# Nanobody substitutions against a ParE-like toxin

The surface this nanobody covers is a helical stretch, mixing acidic and hydrophobic side chains, together with a nearby strand and loop. It belongs to a type II toxin-antitoxin system ParE-like toxin domain-containing protein from Candidatus Kuenenbacteria.

Target sequence: MYEIKFRKSVKKDFKRLDSGAREMIVGEILPALSLNPRQGEKFRTKKISLWKFGFSFNGVEYRIIYDIYEQELVILVIMIGSRENFYRKLNLRLR

Starting nanobody: EVQLVESGGGVVQPGGSLRLSCAASGFTISRLIMYWYRQAAGIERELIASIAVEGIPFYVDSVKGRFTISRDNSENTMYLQMNSLRAEDTGLYYCAARKMRENFRSSGGGIDYWGQGTLVTVSS

Predicted starting complex, target first:
Amino acid sequence: MYEIKFRKSVKKDFKRLDSGAREMIVGEILPALSLNPRQGEKFRTKKISLWKFGFSFNGVEYRIIYDIYEQELVILVIMIGSRENFYRKLNLRLR
Amino acid sequence: EVQLVESGGGVVQPGGSLRLSCAASGFTISRLIMYWYRQAAGIERELIASIAVEGIPFYVDSVKGRFTISRDNSENTMYLQMNSLRAEDTGLYYCAARKMRENFRSSGGGIDYWGQGTLVTVSS
């Protein structure tokens, strides 16, 4: 079982979410990733490889971006947000 | 019908401890995602902790390290152990629950069931 950690910037991501999406993330999605982090999709940015996991709530598509630290058994959540302009926002976050 | 009933609230001095209980009936809690919310006067209800079906907890920063959420499926009850209580912890504490959604998709509201609340007052 992987420990979930968050970058500090993810606090703002949580505050912007619909309350139902937030509840789904903390009560259902992050626990599922903690048990099996490879349920997501691996992808590459300009600098590194990361993981993404998609879900929907009330017709809005969301993405969770995270990294997996296999030796430490840690998942580091890097960004949460809706699909709109997601990769541009992610590139800014990764700078 | 699922019913959630909170208990264990009361008046306590700063630095004190309380244990809240949320007893469920009408459904086993083993299949529910459960949450604690609190509401201070004049403020919107805020999520403070959750516990997944699998038993994995989540805490907001303001309570992490001081509060512990747990569940006892044999007693059909969720708990919140609150230590090192502060004046800002004063409020009405609600338990809430929802069913898991298949394939991580949802078209409705988040919470399916709410309790009535139990009052916690932290004062000198």

All structures here are predicted, and each effect comes from a computed assessment of the interface, with nothing measured. Numbering is sequential along each chain, and residues belong to the nanobody unless assigned to the target. Each mutant is made from, and compared with, the incumbent, the best design so far.

1. What happens with F to W at position 104 and R to Y at 105? In CDR3, F104 lies against target E28, I29, A32 and F53 and pairs its backbone with target S56; R105 hydrogen-bonds to that serine and forms a salt bridge with target E61. Result: a large predicted loss, with no reliable placement of the nanobody. Added bulk or lost charge could be responsible.

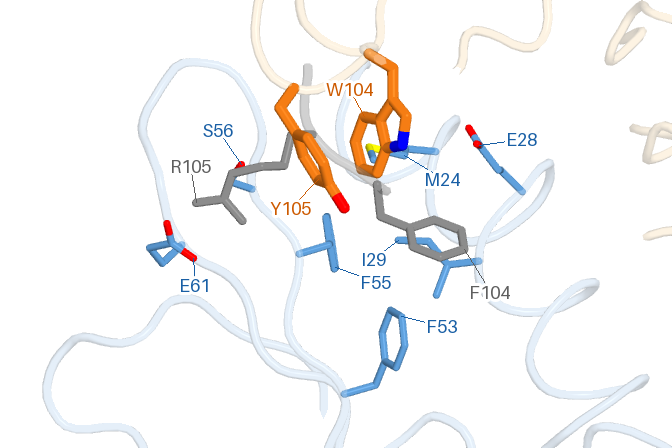
F to W at 104 and R to Y at 105, overlaid on the earlier pose, with old side chains gray, new ones orange and target residues, including F53, S56 and E61, blue. Only one of the repeated predictions is pictured each time, with dashes for its possible hydrogen bonds; the text counts only contacts that most of the models share.

2. What about E to M at position 54 and I to V at 56? Both CDR2 residues touch target L35, and I56 also reaches target M1 and P31. Result: a poorer predicted binder. Both positions keep their partners, and Y35 adds contact with target G27, so the contacts do not explain the decline.

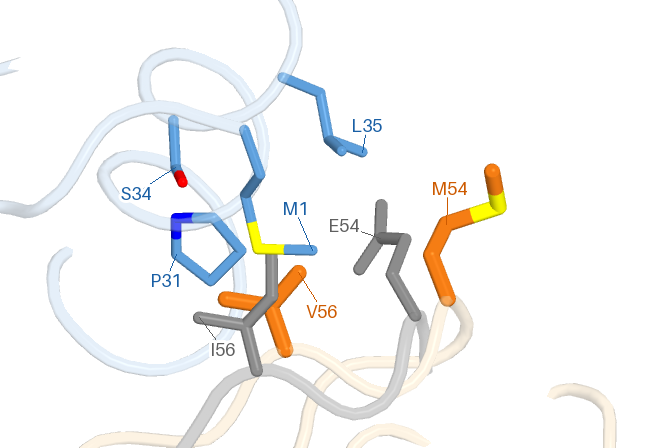
E to M at 54 and I to V at 56, near target M1, P31 and L35.

3. How do F to S at position 104 and G to K at 110 fare? F104 spans the target's helix and strand, while G110 grazes target E23 and F57. Result: computed binding is about level, and the incumbent stays. S104 has no steady partner, and K110 only skims the surface. R101 and S106 lose contacts while S107 gains one with target F57, suggesting that the loop can adjust to losing the ring.

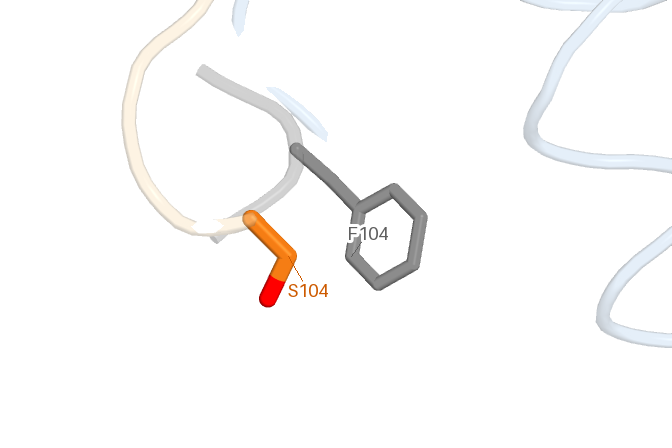
F to S at 104, with the old binder overlaid on the new pose.

4. What follows from R to G at position 98 and G to L at 109? In CDR3, R98 forms a salt bridge with target E28, and G109 brushes target F57. Result: computed binding goes down sharply, and no dependable complex emerges. Losing the charge pair or crowding the loop could each account for it.

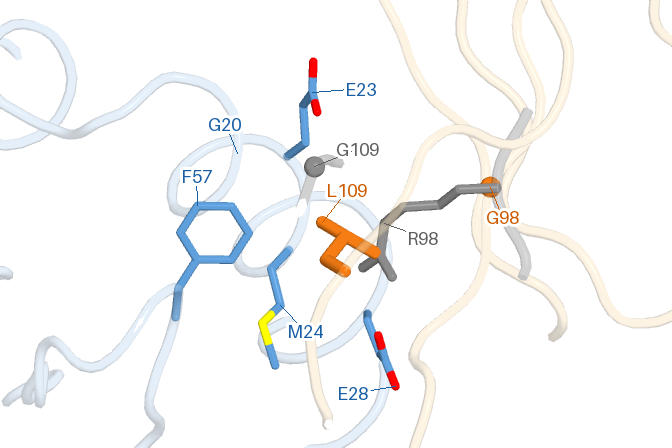
R to G at 98 and G to L at 109, overlaid on the earlier pose near target E28 and F57.

5. What does S to V at position 106 do? This CDR3 serine makes backbone hydrogen bonds with target S56 and N58 and rests against target F57. Result: it is predicted to be tolerated, without displacing the incumbent. V106 merely grazes target S56, M100 loses its packing against target E28, and F104 gains target M24. The backbone bonds from position 106 appear dispensable.

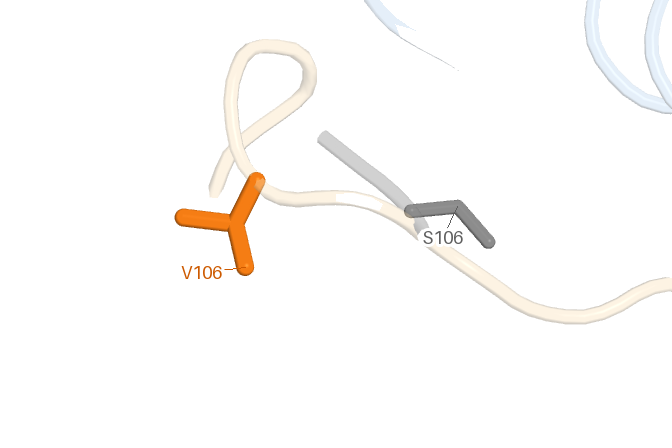
S to V at 106, with the old binder overlaid on the new pose.

6. And Y to E at position 35 with I to L at 111? Y35 in CDR1 and I111 in CDR3 both lean on target E23, and Y35 hydrogen-bonds to its backbone. Result: a far poorer predicted binder, whose position is uncertain. Repulsion between glutamates is plausible, although the leucine's share is unknown.

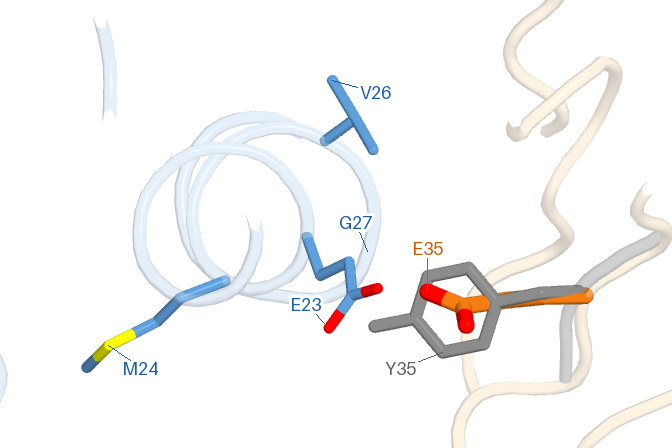
Y to E at 35, overlaid on the earlier pose near target E23 and G27.

7. Where do I to L at position 56 and S to G at 106 lead? I56 meets target M1, P31 and L35, while S106 runs along target S56 to N58. Result: the mutant is far inferior by the score and has no trustworthy pose. Leucine's different branching may fit the hydrophobic patch badly, or glycine may loosen CDR3.

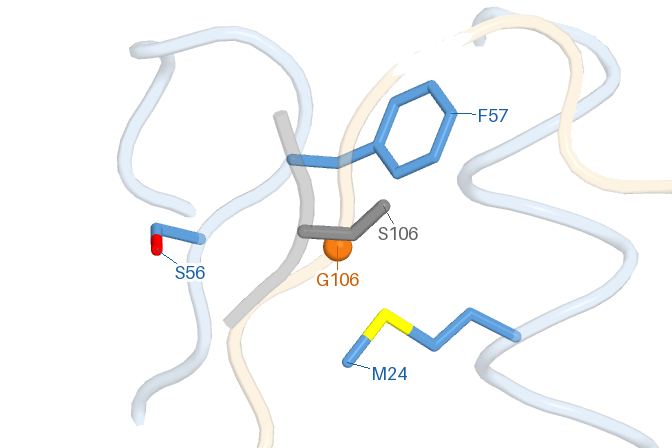
S to G at 106, near target M24, S56 and F57.

8. What comes of I to V at position 33 and S to G at 107? I33 in CDR1 sits against target G27 and E28, and S107 in CDR3 just reaches target N58. Result: a predicted gain, and this mutant becomes the incumbent. V33 keeps both partners, while G107 takes over from S106 the backbone bonds to target S56 and N58. R101 and F104 now touch target M24. A smaller residue against the helix or a shifted loop might help; the pair does not separate them.

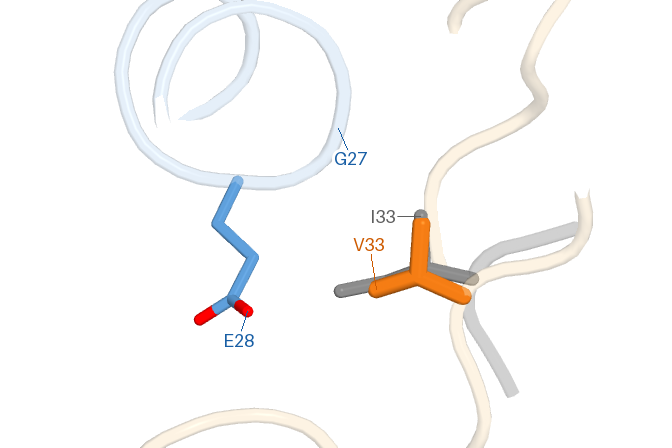
I to V at 33, beside target G27 and E28.

9. What about F to L at position 104 alone? F104 now contacts target M24, E28, I29 and F53, with a backbone bond to target S56. Result: computed binding goes up, and the substitution is carried forward. L104 keeps only target E28. R105 gives up a backbone bond to target S56 but reaches target Q39 and F53, and framework L47 meets target R22. The smaller side chain may let its neighbor settle against the strand.

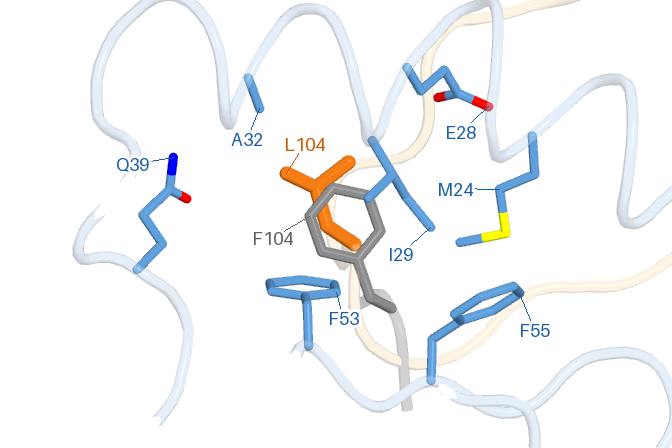
F to L at 104, among target M24, E28, I29 and F53.

10. How does V to E at position 33 fare? The valine lies against target G27 and E28. Result: it is predicted to be severely damaging, leaving no credible docking. Glutamate probably brings negative charge too close to target E28, at a spot that accommodates nonpolar valine or isoleucine.

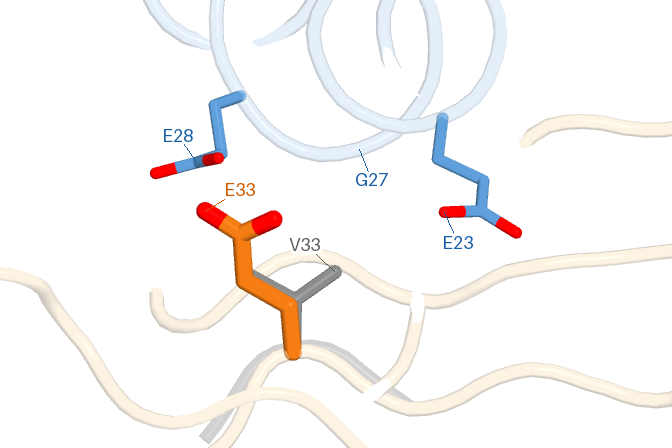
V to E at 33, overlaid on the earlier pose near target E23, G27 and E28.

11. What does M to N at position 100 do? In the incumbent, this CDR3 methionine only brushes target E28. Result: a large predicted loss, with the nanobody's placement unresolved. So faint a contact cannot explain it; perhaps methionine supports the loop's own shape.

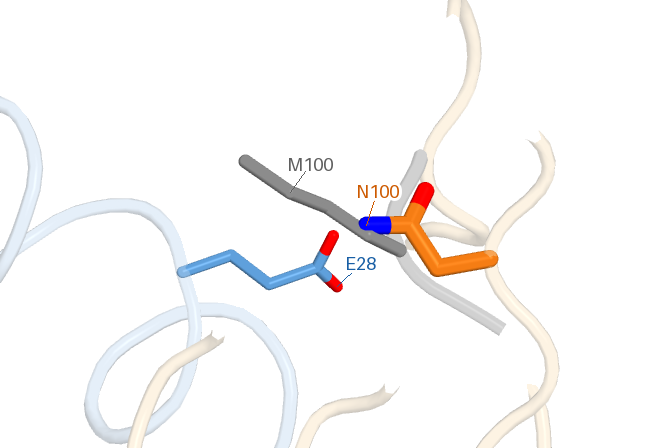
M to N at 100, overlaid on the earlier pose beside target E28.

12. What happens with R to S at position 101 and G to S at 107? R101 touches target M24 and holds target E28 through packing, a salt bridge and a backbone hydrogen bond; G107 pairs with target S56 and N58. Result: a better predicted binder, and the new incumbent. S101 keeps target M24 and the backbone bond, and trades the salt bridge for a hydrogen bond, while R98 now bridges to target E28. The restored S107 retains the backbone pairing and adds target M24. One arginine may suit this glutamate better than two, though either substitution could contribute.

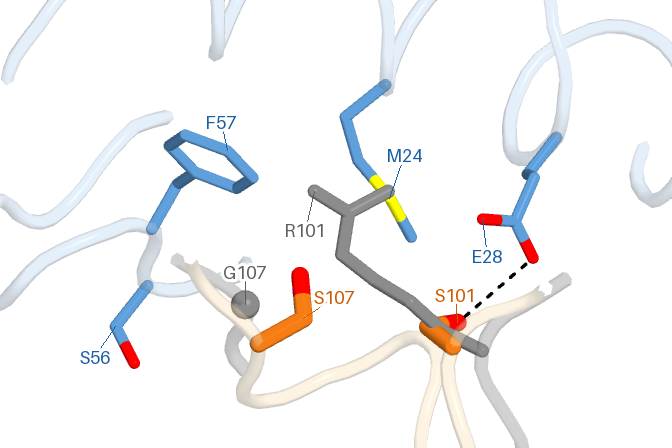
R to S at 101 and G to S at 107, near target M24, E28 and S56.

13. And R to Y at position 105 with G to T at 109? R105 now hydrogen-bonds to the target backbone at Q39, G54 and S56, lies on target F53 and forms a salt bridge with target E41. The backbone of G109 bonds to target N58. Result: computed binding goes down steeply, and no convincing arrangement is found. Both mutants containing Y105 fare badly, as do both replacing G109, but neither change is tested alone.

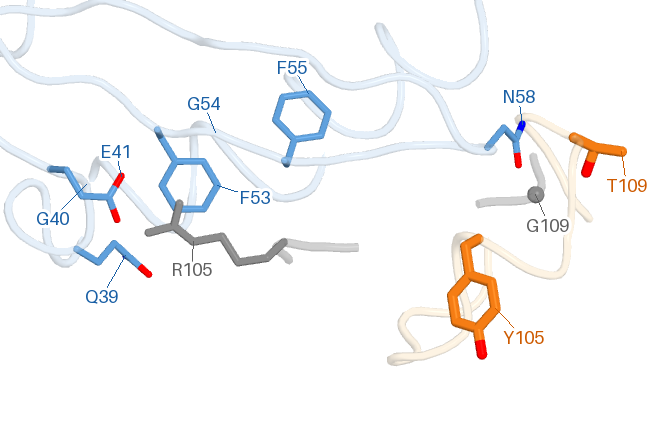
R to Y at 105 and G to T at 109, overlaid on the earlier pose near target E41, F53 and N58.

14. What follows from R to K at position 105 and G to N at 108? R105 has the network just described, and G108 lightly touches target F57 and N58. Result: the mutant is about equal by the score, so the incumbent remains. K105 keeps target F53 and S56 but loses the other links. N108 bonds to the backbone of target N58, and S107 gains target F57, possibly offsetting those losses.

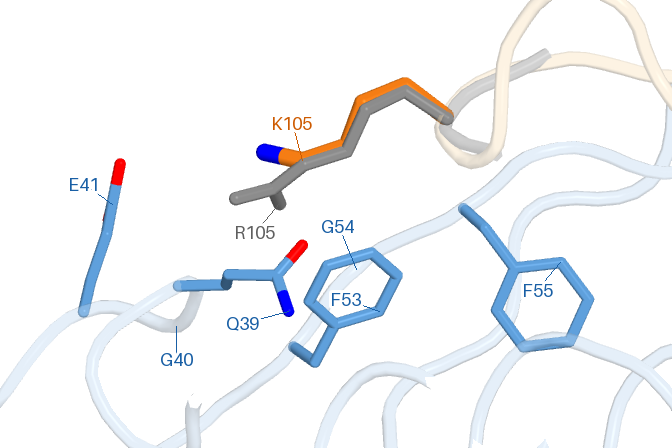
R to K at 105, near target Q39, E41 and F53.

15. Where do S to M at position 101 and L to I at 104 lead? S101 touches target M24 and hydrogen-bonds to target E28, which L104 also contacts. Result: a much poorer predicted binder. The pose shifts, and neither new residue holds a steady contact. Losing a polar partner for target E28, or adding a branch near the backbone at 104, may disturb the loop.

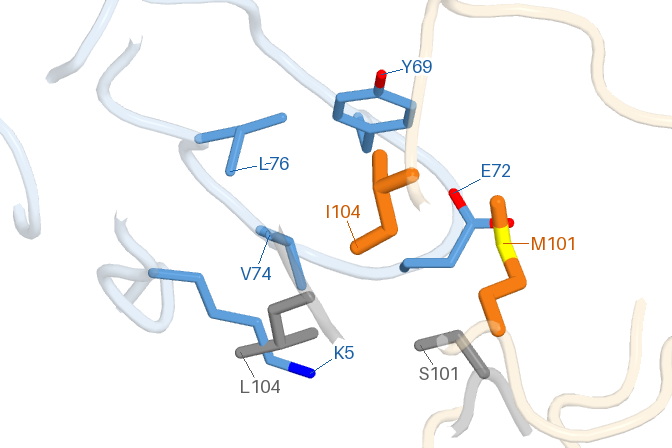
S to M at 101 and L to I at 104, with the old binder overlaid on the new pose near target K5, Y69 and V74.

16. What comes of S to D at position 106? The serine now makes only glancing contact with target S56. Result: computed binding is essentially unchanged, and the incumbent stays. D106 is just as peripheral, while L104 adds target I29. The charge is probably accepted because it stays at the interface's edge.

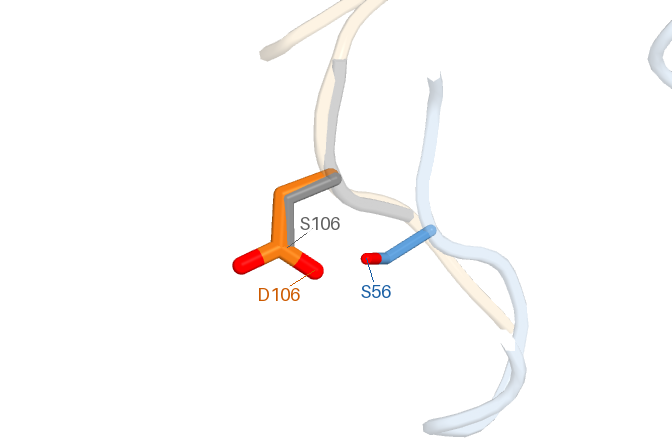
S to D at 106, beside target S56.

The best design is mutant 12, a far better predicted binder than the start. It carries I to V at position 33, R to S at 101 and F to L at 104, with position 107 back to serine.

Final nanobody: EVQLVESGGGVVQPGGSLRLSCAASGFTISRLVMYWYRQAAGIERELIASIAVEGIPFYVDSVKGRFTISRDNSENTMYLQMNSLRAEDTGLYYCAARKMSENLRSSGGGIDYWGQGTLVTVSS

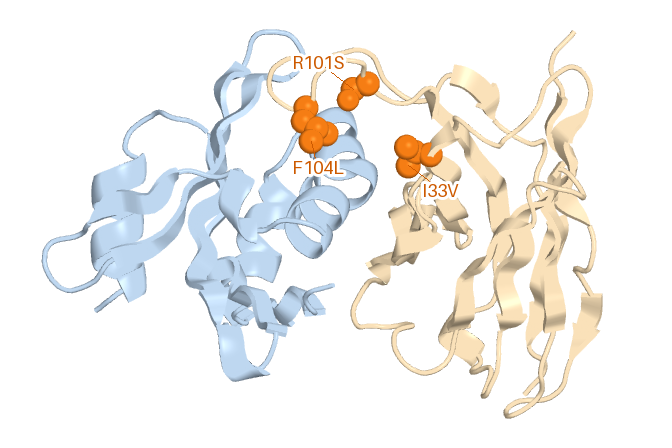
The final complex, with the target pale blue, the binder pale orange and side chains that differ from the start as orange spheres.

What does this target want from a binder? Along its helical face, the predictions favor nonpolar cover: V33 against target G27, A52 and I56 around target P31, and F58 on target F6 and V26. They also favor polar partners for its glutamates, with Y35 and Y37 at target E23, and R98 and S101 at target E28. Toward the strand, they favor leucine over phenylalanine at 104, a long positive side chain at 105, and backbone bonds from 105, 107 and 109 to target S56 and N58. Position 106 accepts valine or aspartate.

The clearest things to avoid, by prediction, are glutamate at 33 and asparagine at 100, each tested alone. Glutamate at 35, tyrosine at 105, and replacements of I56, R98 or G109 are also suspect, though that evidence comes only from paired substitutions.